This site asks a binder to cover greasy side chains that have charges pressed up against them. The target, an ABM domain-containing protein from Thermodesulfobacteriota, presents helices and loops where proline, cysteine, alanine and isoleucine lie among acidic and basic residues. The problem is to bury the nonpolar surface without stranding a charge or forcing like charges together.

Target sequence: MYISVIKIYPPPGCEKAVIDILDTLKGPVAASTDSLGCTVALEGDERSEGKAVCYTERWRTREALDGHLRSPLYGRLLEAMECSCKEPEVEFYEATDVGGLELVEKARTTKKPAPGEIQERGKV

Starting binder: MSREEIKELLREAMEEAKRLMVRLQEEVERGEAPRTPEWRETFSILASIYRRAWKMLKAVERQ

Predicted starting complex, target first:
């Protein structure tokens, strides 16, 4: 699986407009071959100025990612990146599936080391 | 043109670009205009003007 992560830093007060632009990608990206979809989120609390808009996409294959990067649709994402007052952050990852809820269940049923010796502060 | 006059012109360009971006978004939110490809292009041009003026302002401030 291939993941793209993009952070855009709009002028203060323009964050929603950038989110709305990126939201227009959801339909076309979901309809694309080997797409697993995309997400848009605002990073930071409501009192922060210069919040980041975080945009992610997931692709089943490298070929699908590369085809998307060359597509006219990606031009819309490039337009959104032009809305950044700071250099936008662009990262690509290759990810492997390590499990689902069963991973959590296994970890939580594993017996803890030496109970009561280290955990006085509620440390995790 | 003095260094201070240049900085003020750059601040004015930034504020006007941002004001126009806010107005474009408000028109869409009020249902007075659709979010067309032309709307997105106009919005991104204004954001580019804001970004370029900001970069120049920072460069002048370092002189």
């Amino acid at each position: 699986m291939y993941i793209s992560v993009i952070k855009i830093y709009p002028p203060p007060g323009c964050e929603k407009a950038v989110i709305d632009i990126l939201d227009t990608l959801k339909g076309p990206v979901a309809a694309s071959t080997d797409s697993l979809g995309c997400t848009v989120a605002l990073e930071g609390d409501e009192r922060s100025e210069g919040k980041a808009v975080c945009y992610t996409e997931r692709w089943r294959t490298r070929e699908a990612l590369d085809g998307h990067l060359r597509s006219p649709l990606y031009g819309r994402l490039l337009e959104a990146m032009e809305c950044s007052c700071k250099e936008p952050e662009v990262e690509f990852y290759e990810a492997t599936d390590v499990g689902g809820l069963e991973l959590v269940e296994k970890a939580r049923t594993t017996k803890k080391p030496a109970p009561g010796e280290i955990q006085e502060r509620g440390k995790v | 043109m003095s260094r201070e006059e240049i900085k003020e012109l750059l601040r004015e360009a930034m504020e006007e670009a941002k004001r126009l971006m806010v107005r474009l978004q408000e028109e869409v939110e009020r249902g007075e205009a659709p979010r067309t490809p032309e709307w997105r292009e106009t919005f991104s041009i204004l954001a580019s003007i804001y970004r370029r003026a900001w970069k120049m302002l920072k460069a002048v401030e370092r002189q």

The binder is a 63-residue minibinder that meets the target with two helices and the loop between them. Every structure and binding effect here is computed, and none is measured. Each step edits the parent sequence, meaning the best design up to that point, and is judged against it.

## Step 1: Y50R

Tyr50, on the binder's second helix, rests against the target's loop residues Pro11 and Cys85. What is modeled here is Y50R, and it appears to impair binding severely. No reliable complex emerges. An aromatic ring offers proline and cysteine a broad nonpolar face, which a flexible, charged arginine probably cannot supply. The starting design stays.

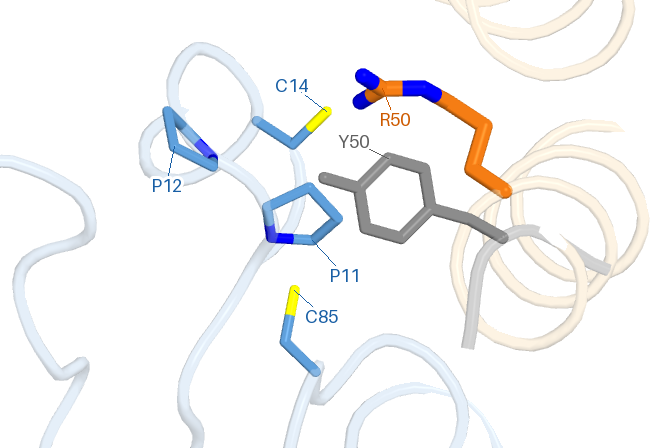
Y50R beside target Pro11 and Cys85, with the old side chain gray, the new one orange and target residues blue. In every panel, a dashed line is a polar contact in that particular model; a bond that most other predictions lack is treated as absent in the text.

## Step 2: S44R

Ser44, also on the second helix, touches the target's Glu79. In the computational screen, S44R is predicted to strengthen binding. Arg44 lies against Glu79 and Glu82 and forms salt bridges with both, while binder Arg51 gains a hydrogen bond to the target's Ser84 backbone. Reach and positive charge likely suit this acidic patch. This becomes the parent sequence.

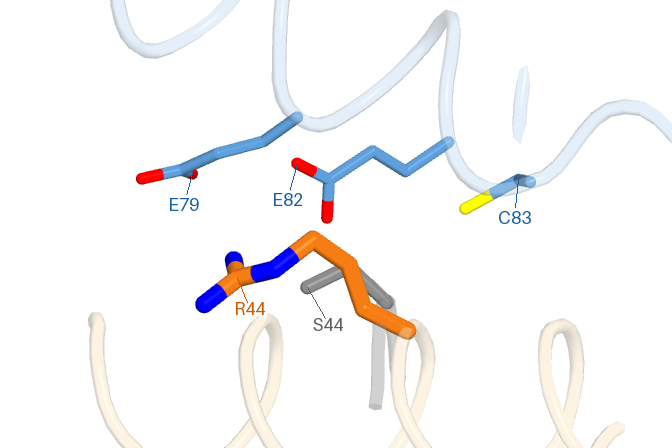
S44R with target Glu79 and Glu82.

## Step 3: R35Y and R51K

The binder's loop residue Arg35 makes a salt bridge with target Asp20. Its Arg51, on the second helix, hydrogen-bonds to the target backbone at Glu82 and Ser84 and leans on Cys85. Carrying R35Y and R51K, the binder is probably far weaker than the parent sequence, and its placement becomes uncertain. Lysine may not reproduce arginine's spread of hydrogen bonds, or tyrosine may fit the loop poorly. The pair cannot be separated, and both are dropped.

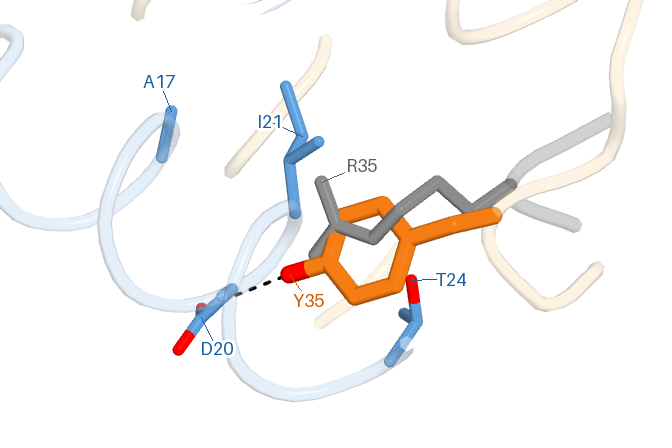
R35Y near target Asp20, Ile21 and Thr24.

## Step 4: R51E

This edit reverses the charge of binder Arg51 alone, at its contact with the target's Cys85 and neighboring backbone. The predicted affinity of the R51E variant comes out far behind, with no dependable binding mode. Glutamate cannot donate hydrogen bonds to backbone carbonyls, and it would bring negative charge toward target Glu82. Arg51 stays.

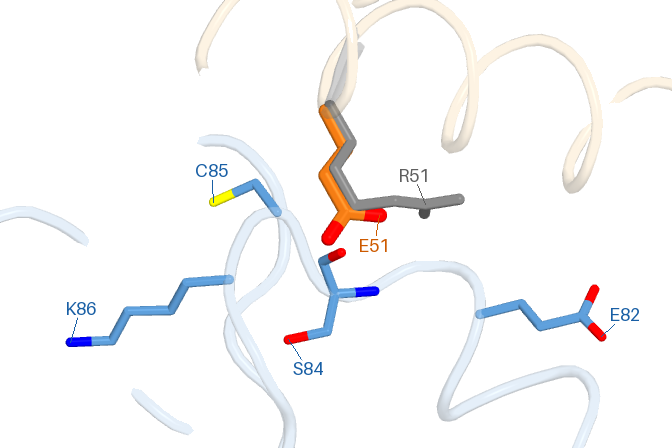
R51E laid onto the parent's pose, near target Glu82, Ser84 and Cys85.

## Step 5: K18M

Lys18, on the binder's first helix, only grazes the target's Pro12 and Cys14. The modeled edit is K18M, and it appears to damage binding badly, leaving no convincing complex. Methionine keeps a similar length and removes the charge, but such light contacts do not explain so large a loss. Lys18 is retained.

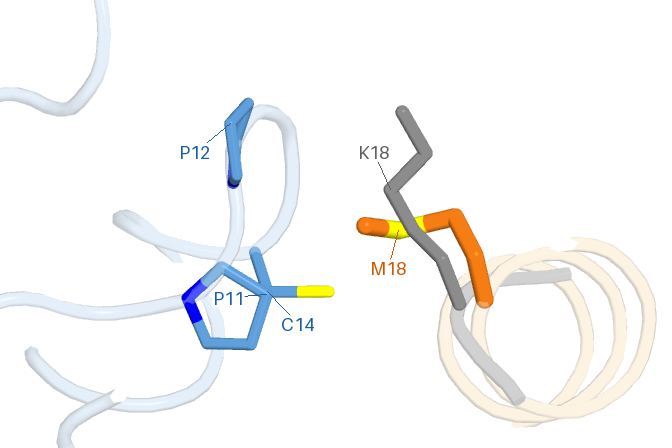
K18M with target Pro11, Pro12 and Cys14.

## Step 6: K18D and R44N

Binder Lys18 skims the target's proline-rich loop, while Arg44 pairs with target Glu79 and Glu82. Together, K18D and R44N are predicted to weaken binding sharply, and the binder finds no settled position. Asparagine is too short and neutral to keep those salt bridges, but position 18 has already proved sensitive, so either edit could be responsible. Neither is kept.

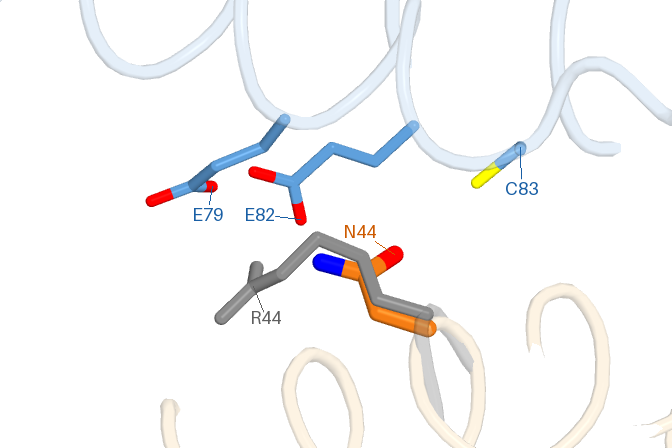
R44N laid onto the parent's pose, near target Glu79 and Glu82.

## Step 7: E29R

Glu29, on the binder's first helix, forms a salt bridge with target Lys16 while sitting close to the like-charged Asp20. With E29R, the binder is probably much weaker, and no trustworthy arrangement is found. Arginine might have paired with Asp20, but repulsion from Lys16 plausibly outweighs that. Glu29 remains.

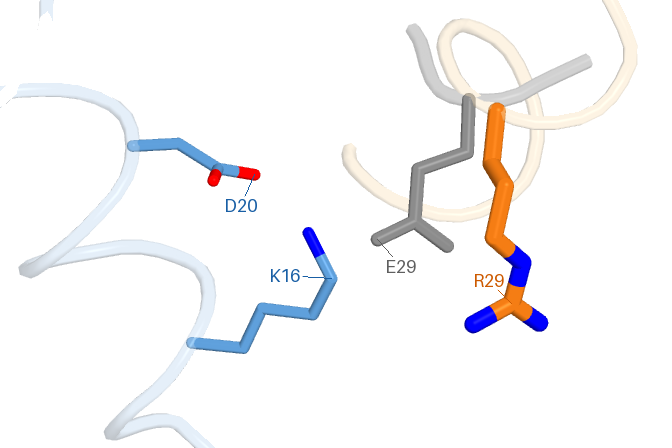
E29R with target Lys16 and Asp20.

## Step 8: F43M

From the binder's second helix, Phe43 spans the target's Ala17, Ile21 and Cys83. The computed affinity of the F43M variant comes out behind the parent sequence. Met43 reaches only Ala17, and binder Trp39 loses target Ile21. Binder Lys18 gains contact with target Pro11 and Cys14, and Gln25 with target Lys16, without making up the difference. The wide ring seems to fill this patch better than a slim chain, so Phe43 stays.

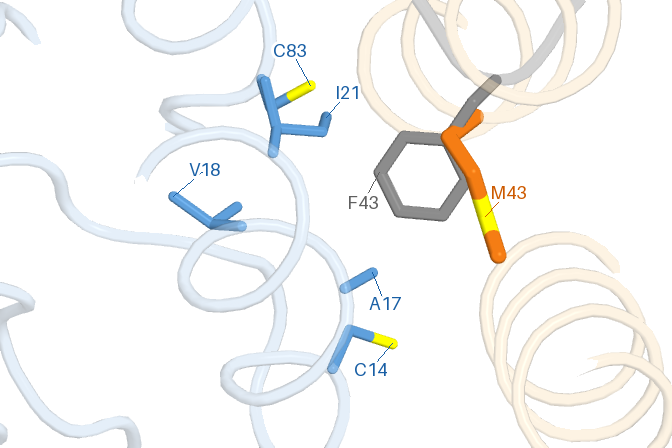
F43M among target Ala17, Ile21 and Cys83.

## Step 9: R44E

Binder Arg44 holds its salt bridges with target Glu79 and Glu82. Modeling R44E suggests a drastic loss of binding, with no credible docked structure. A carboxylate facing those glutamates would turn attraction into repulsion, which fits the earlier gain from arginine. The edit is discarded.

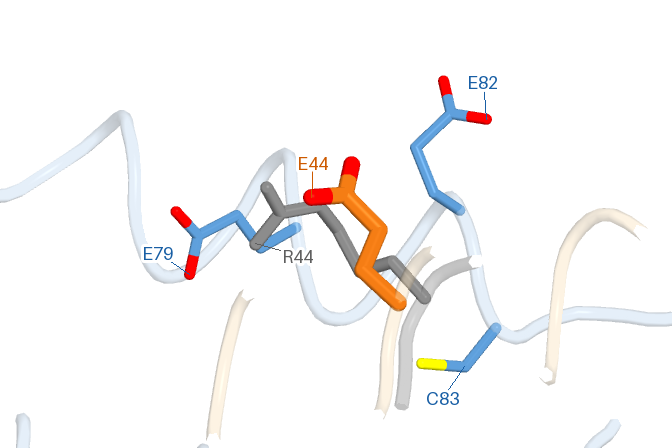
R44E facing target Glu79 and Glu82.

## Step 10: M21W and W39Y

Met21 on the binder's first helix nestles against target Pro11 and Cys14, and Trp39 on the second covers target Ile21. The screen predicts that M21W with W39Y greatly weakens binding, and the complex is no longer well defined. Tryptophan may crowd the loop, or tyrosine may cover the isoleucine less fully. Neither is tested alone, and neither goes forward.

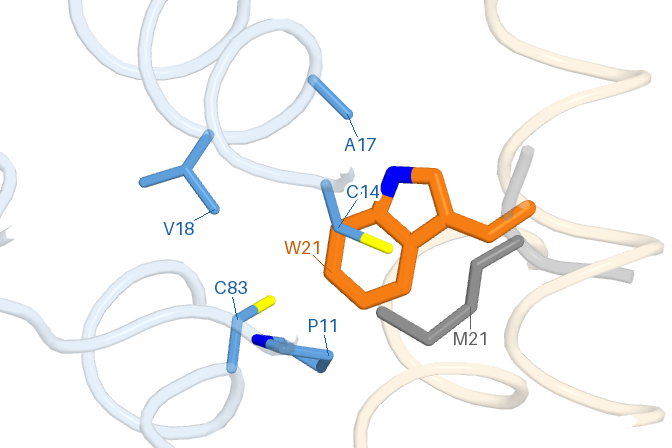
M21W near target Pro11, Cys14 and Ala17.

## Step 11: Q25I and Y50R

Gln25, on the binder's first helix, touches target Ala17 and hydrogen-bonds to Asp20, while binder Tyr50 sits on target Pro11 and Cys85. Carrying Q25I and Y50R, the binder is probably far weaker, again without a reliable placement. Y50R did the same by itself, so this says little about isoleucine at position 25. Both are set aside.

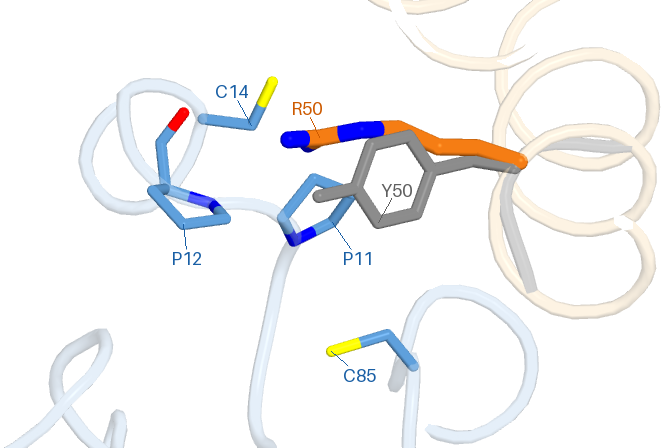
Y50R laid onto the parent's pose, near target Pro11 and Cys85.

## Step 12: V22I and R35L

Val22 on the binder's first helix brushes target Gly13 and Cys14, and binder Arg35 has its salt bridge to target Asp20. The predicted affinity of the V22I and R35L variant comes out ahead, making it the new parent sequence.

Ile22 still makes only glancing contact, and Leu35 lies against Asp20 without a charge pair. Binder Gln25 gives up its hydrogen bond to Asp20, gains bonds to the target backbone at Gly13 and Lys16, and touches Cys14. Binder Glu29 loses both its bridge to Lys16 and its unfavorable closeness to Asp20. The first helix may be seating itself better, though neither edit can take the credit alone.

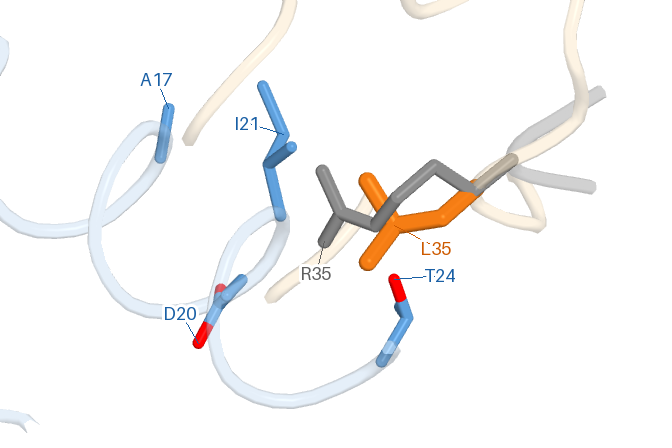
R35L near target Asp20, Ile21 and Thr24.

## Step 13: F43M and Y50L

Binder Phe43 now contacts target Ala17, Val18 and Cys83, and Tyr50 still covers target Pro11 and Cys85. What is modeled is F43M with Y50L, and binding appears to suffer heavily, with no clear pose. Both replacements are hydrophobic, so greasiness alone seems insufficient. F43M was already unfavorable in an earlier parent, which leaves the share due to Y50L uncertain. Both rings stay.

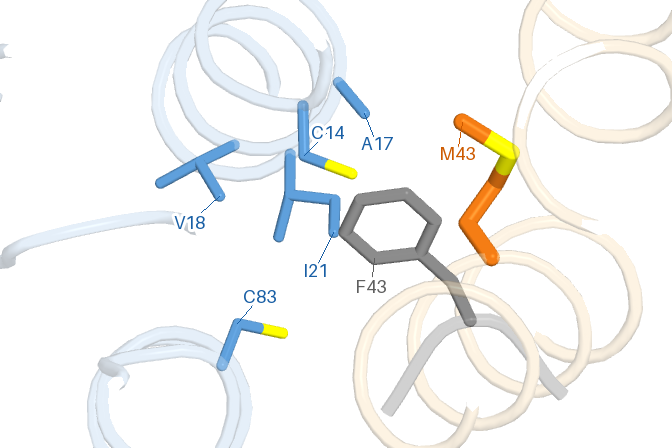
F43M with target Ala17, Val18 and Cys83.

## Step 14: Q25H

Binder Gln25 currently hydrogen-bonds to the target backbone at Gly13, Lys16 and Ala17, and lies against Cys14, Lys16 and Ala17. In the screen, Q25H is predicted to improve binding. His25 rests on Lys16 and Ala17 and hydrogen-bonds to Asp20, giving up the backbone bonds, while binder Arg51 loses its bond to target Ser84. A compact ring that both packs and bonds may matter more than sheer number of hydrogen bonds. Q25H joins the parent sequence.

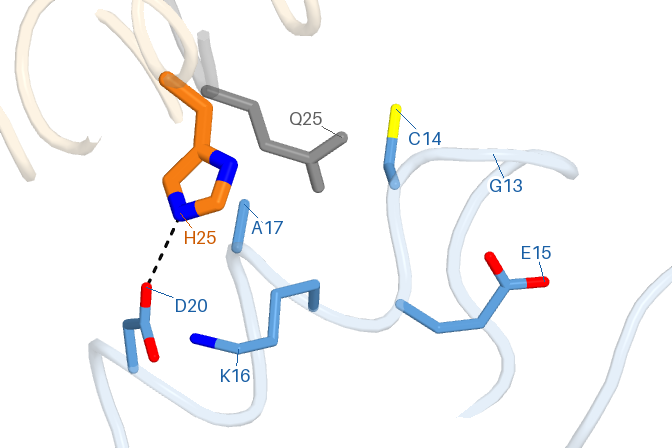
Q25H with target Lys16, Ala17 and Asp20.

## Step 15: T42E

Thr42, on the binder's second helix, has no lasting contact with the target. With T42E, the binder is probably about as strong as the parent sequence. Glu42 makes no lasting contact either, so the added charge presumably stays clear of the interface. Thr42 is kept.

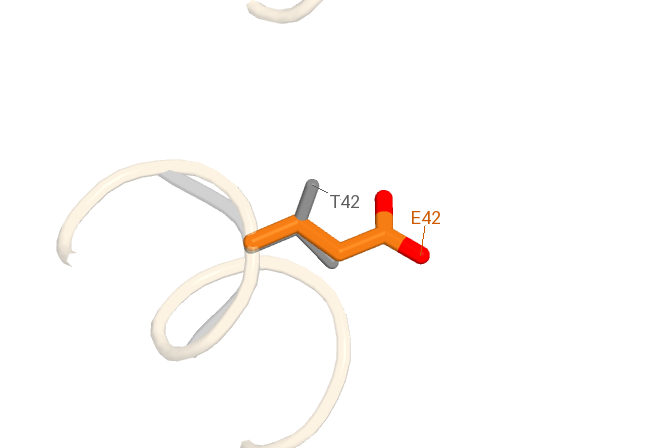
T42E, with no target residue close enough to draw.

## Step 16: H25K

Binder His25 lies on target Lys16 and Ala17 and bonds to Asp20. The computed affinity of the H25K variant falls far behind, and the binder cannot be placed with confidence. Lysine could pair with Asp20, but it also puts a full positive charge beside Lys16, which glutamine and a largely neutral histidine avoid. That may be the cause, and His25 remains.

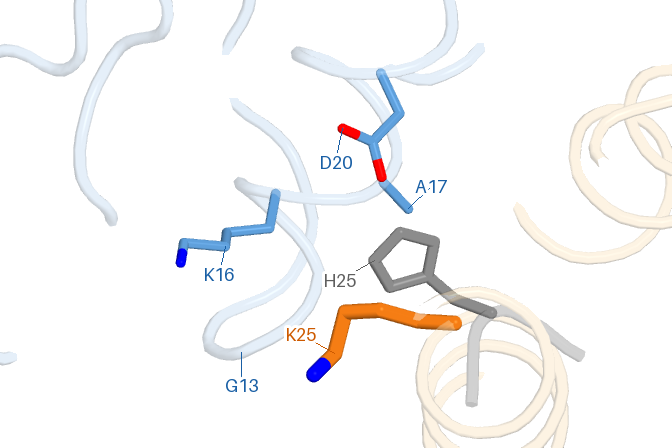
H25K near target Lys16, Ala17 and Asp20.

## Step 17: F43L and A47V

Binder Phe43 touches target Ala17, Ile21 and Cys83, and Ala47, a helical turn along, also meets Cys83. Modeled together, F43L and A47V appear to impair binding. Leu43 keeps Ala17 and Cys83 but loses Ile21, while Val47 adds target Pro11 and binder Lys18 loses it.

Elsewhere, binder Arg40 gains a salt bridge to target Glu79, Tyr50 reaches target Pro12, and Arg51 regains the target's Ser84 backbone. Losing Ile21 echoes F43M and suggests the ring matters, although valine could contribute too. The parent sequence stands.

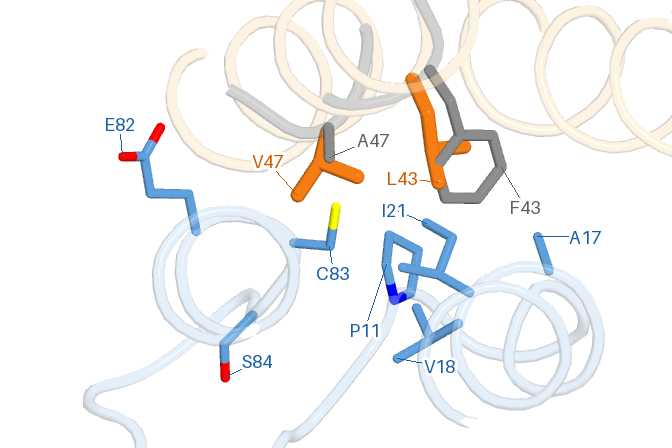
F43L and A47V with target Pro11, Ala17, Ile21 and Cys83.

## Step 18: W54Y

Trp54, farther along the binder's second helix, leans on target Lys86. W54Y is predicted to leave binding essentially unchanged. Tyr54 merely grazes target Cys85, and binder Arg40 loses contact with target Arg76. The Lys86 contact therefore seems to contribute little. Trp54 is retained.

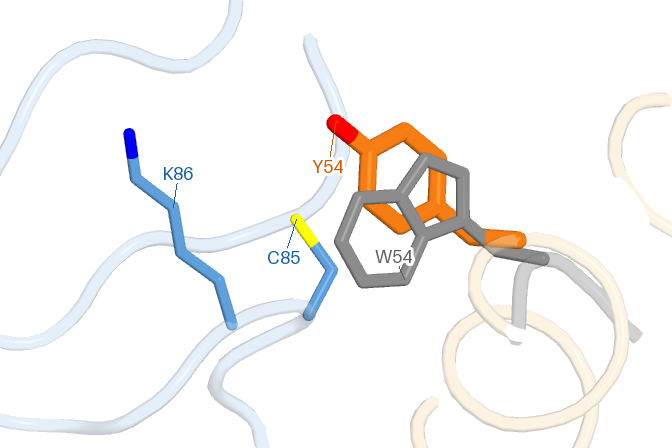
W54Y with target Cys85 and Lys86.

## Step 19: Y50K

Binder Tyr50 still lies across target Pro11 and Cys85. Carrying Y50K, the binder is probably far weaker than the parent sequence. Lys50 keeps Pro11 but loses Cys85, and binder Arg51 also comes away from Cys85. As with arginine, a narrow charged chain seems a poor substitute for a ring that spans both loops. The edit is dropped.

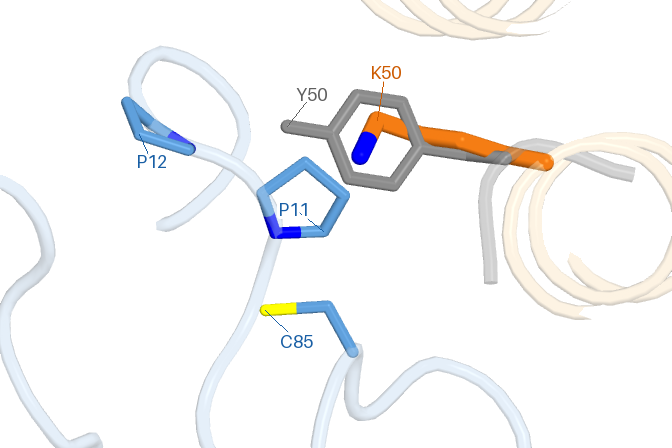
Y50K with target Pro11 and Cys85.

## The resulting design

The best design overall comes from step 14 and carries V22I, Q25H, R35L and S44R. It is predicted to bind far better than the start, with a confidently modeled interface.

Final binder: MSREEIKELLREAMEEAKRLMIRLHEEVERGEAPLTPEWRETFRILASIYRRAWKMLKAVERQ

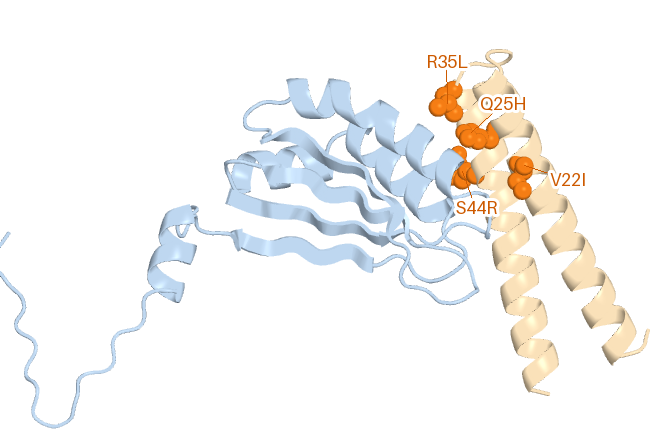
The whole final complex, with the target pale blue, the binder pale orange and side chains that differ from the start as orange spheres.

## What this target wants

The predictions favor aromatic rings over the nonpolar center: binder Phe43 on target Ala17, Ile21 and Cys83, and binder Tyr50 on target Pro11 and Cys85. Every variant replacing either ring is predicted to bind worse. The binder's Met21, Trp39 and Ala47 complete this surface, though none is tested alone.

Along the target's acidic edge, the predictions favor arginine at binder position 44, reaching Glu79 and Glu82, and at 51, bonding to the Glu82 backbone. Glutamate is to be avoided at both.

Near target Lys16 and Asp20, they favor histidine at binder position 25 and disfavor lysine there or arginine at 29. Leu35 and Ile22 are supported as a pair, so a salt bridge from position 35 looks dispensable. Binder Lys18 is best left alone despite its modest contacts, while positions 42 and 54 tolerate the edits tried with no predicted gain.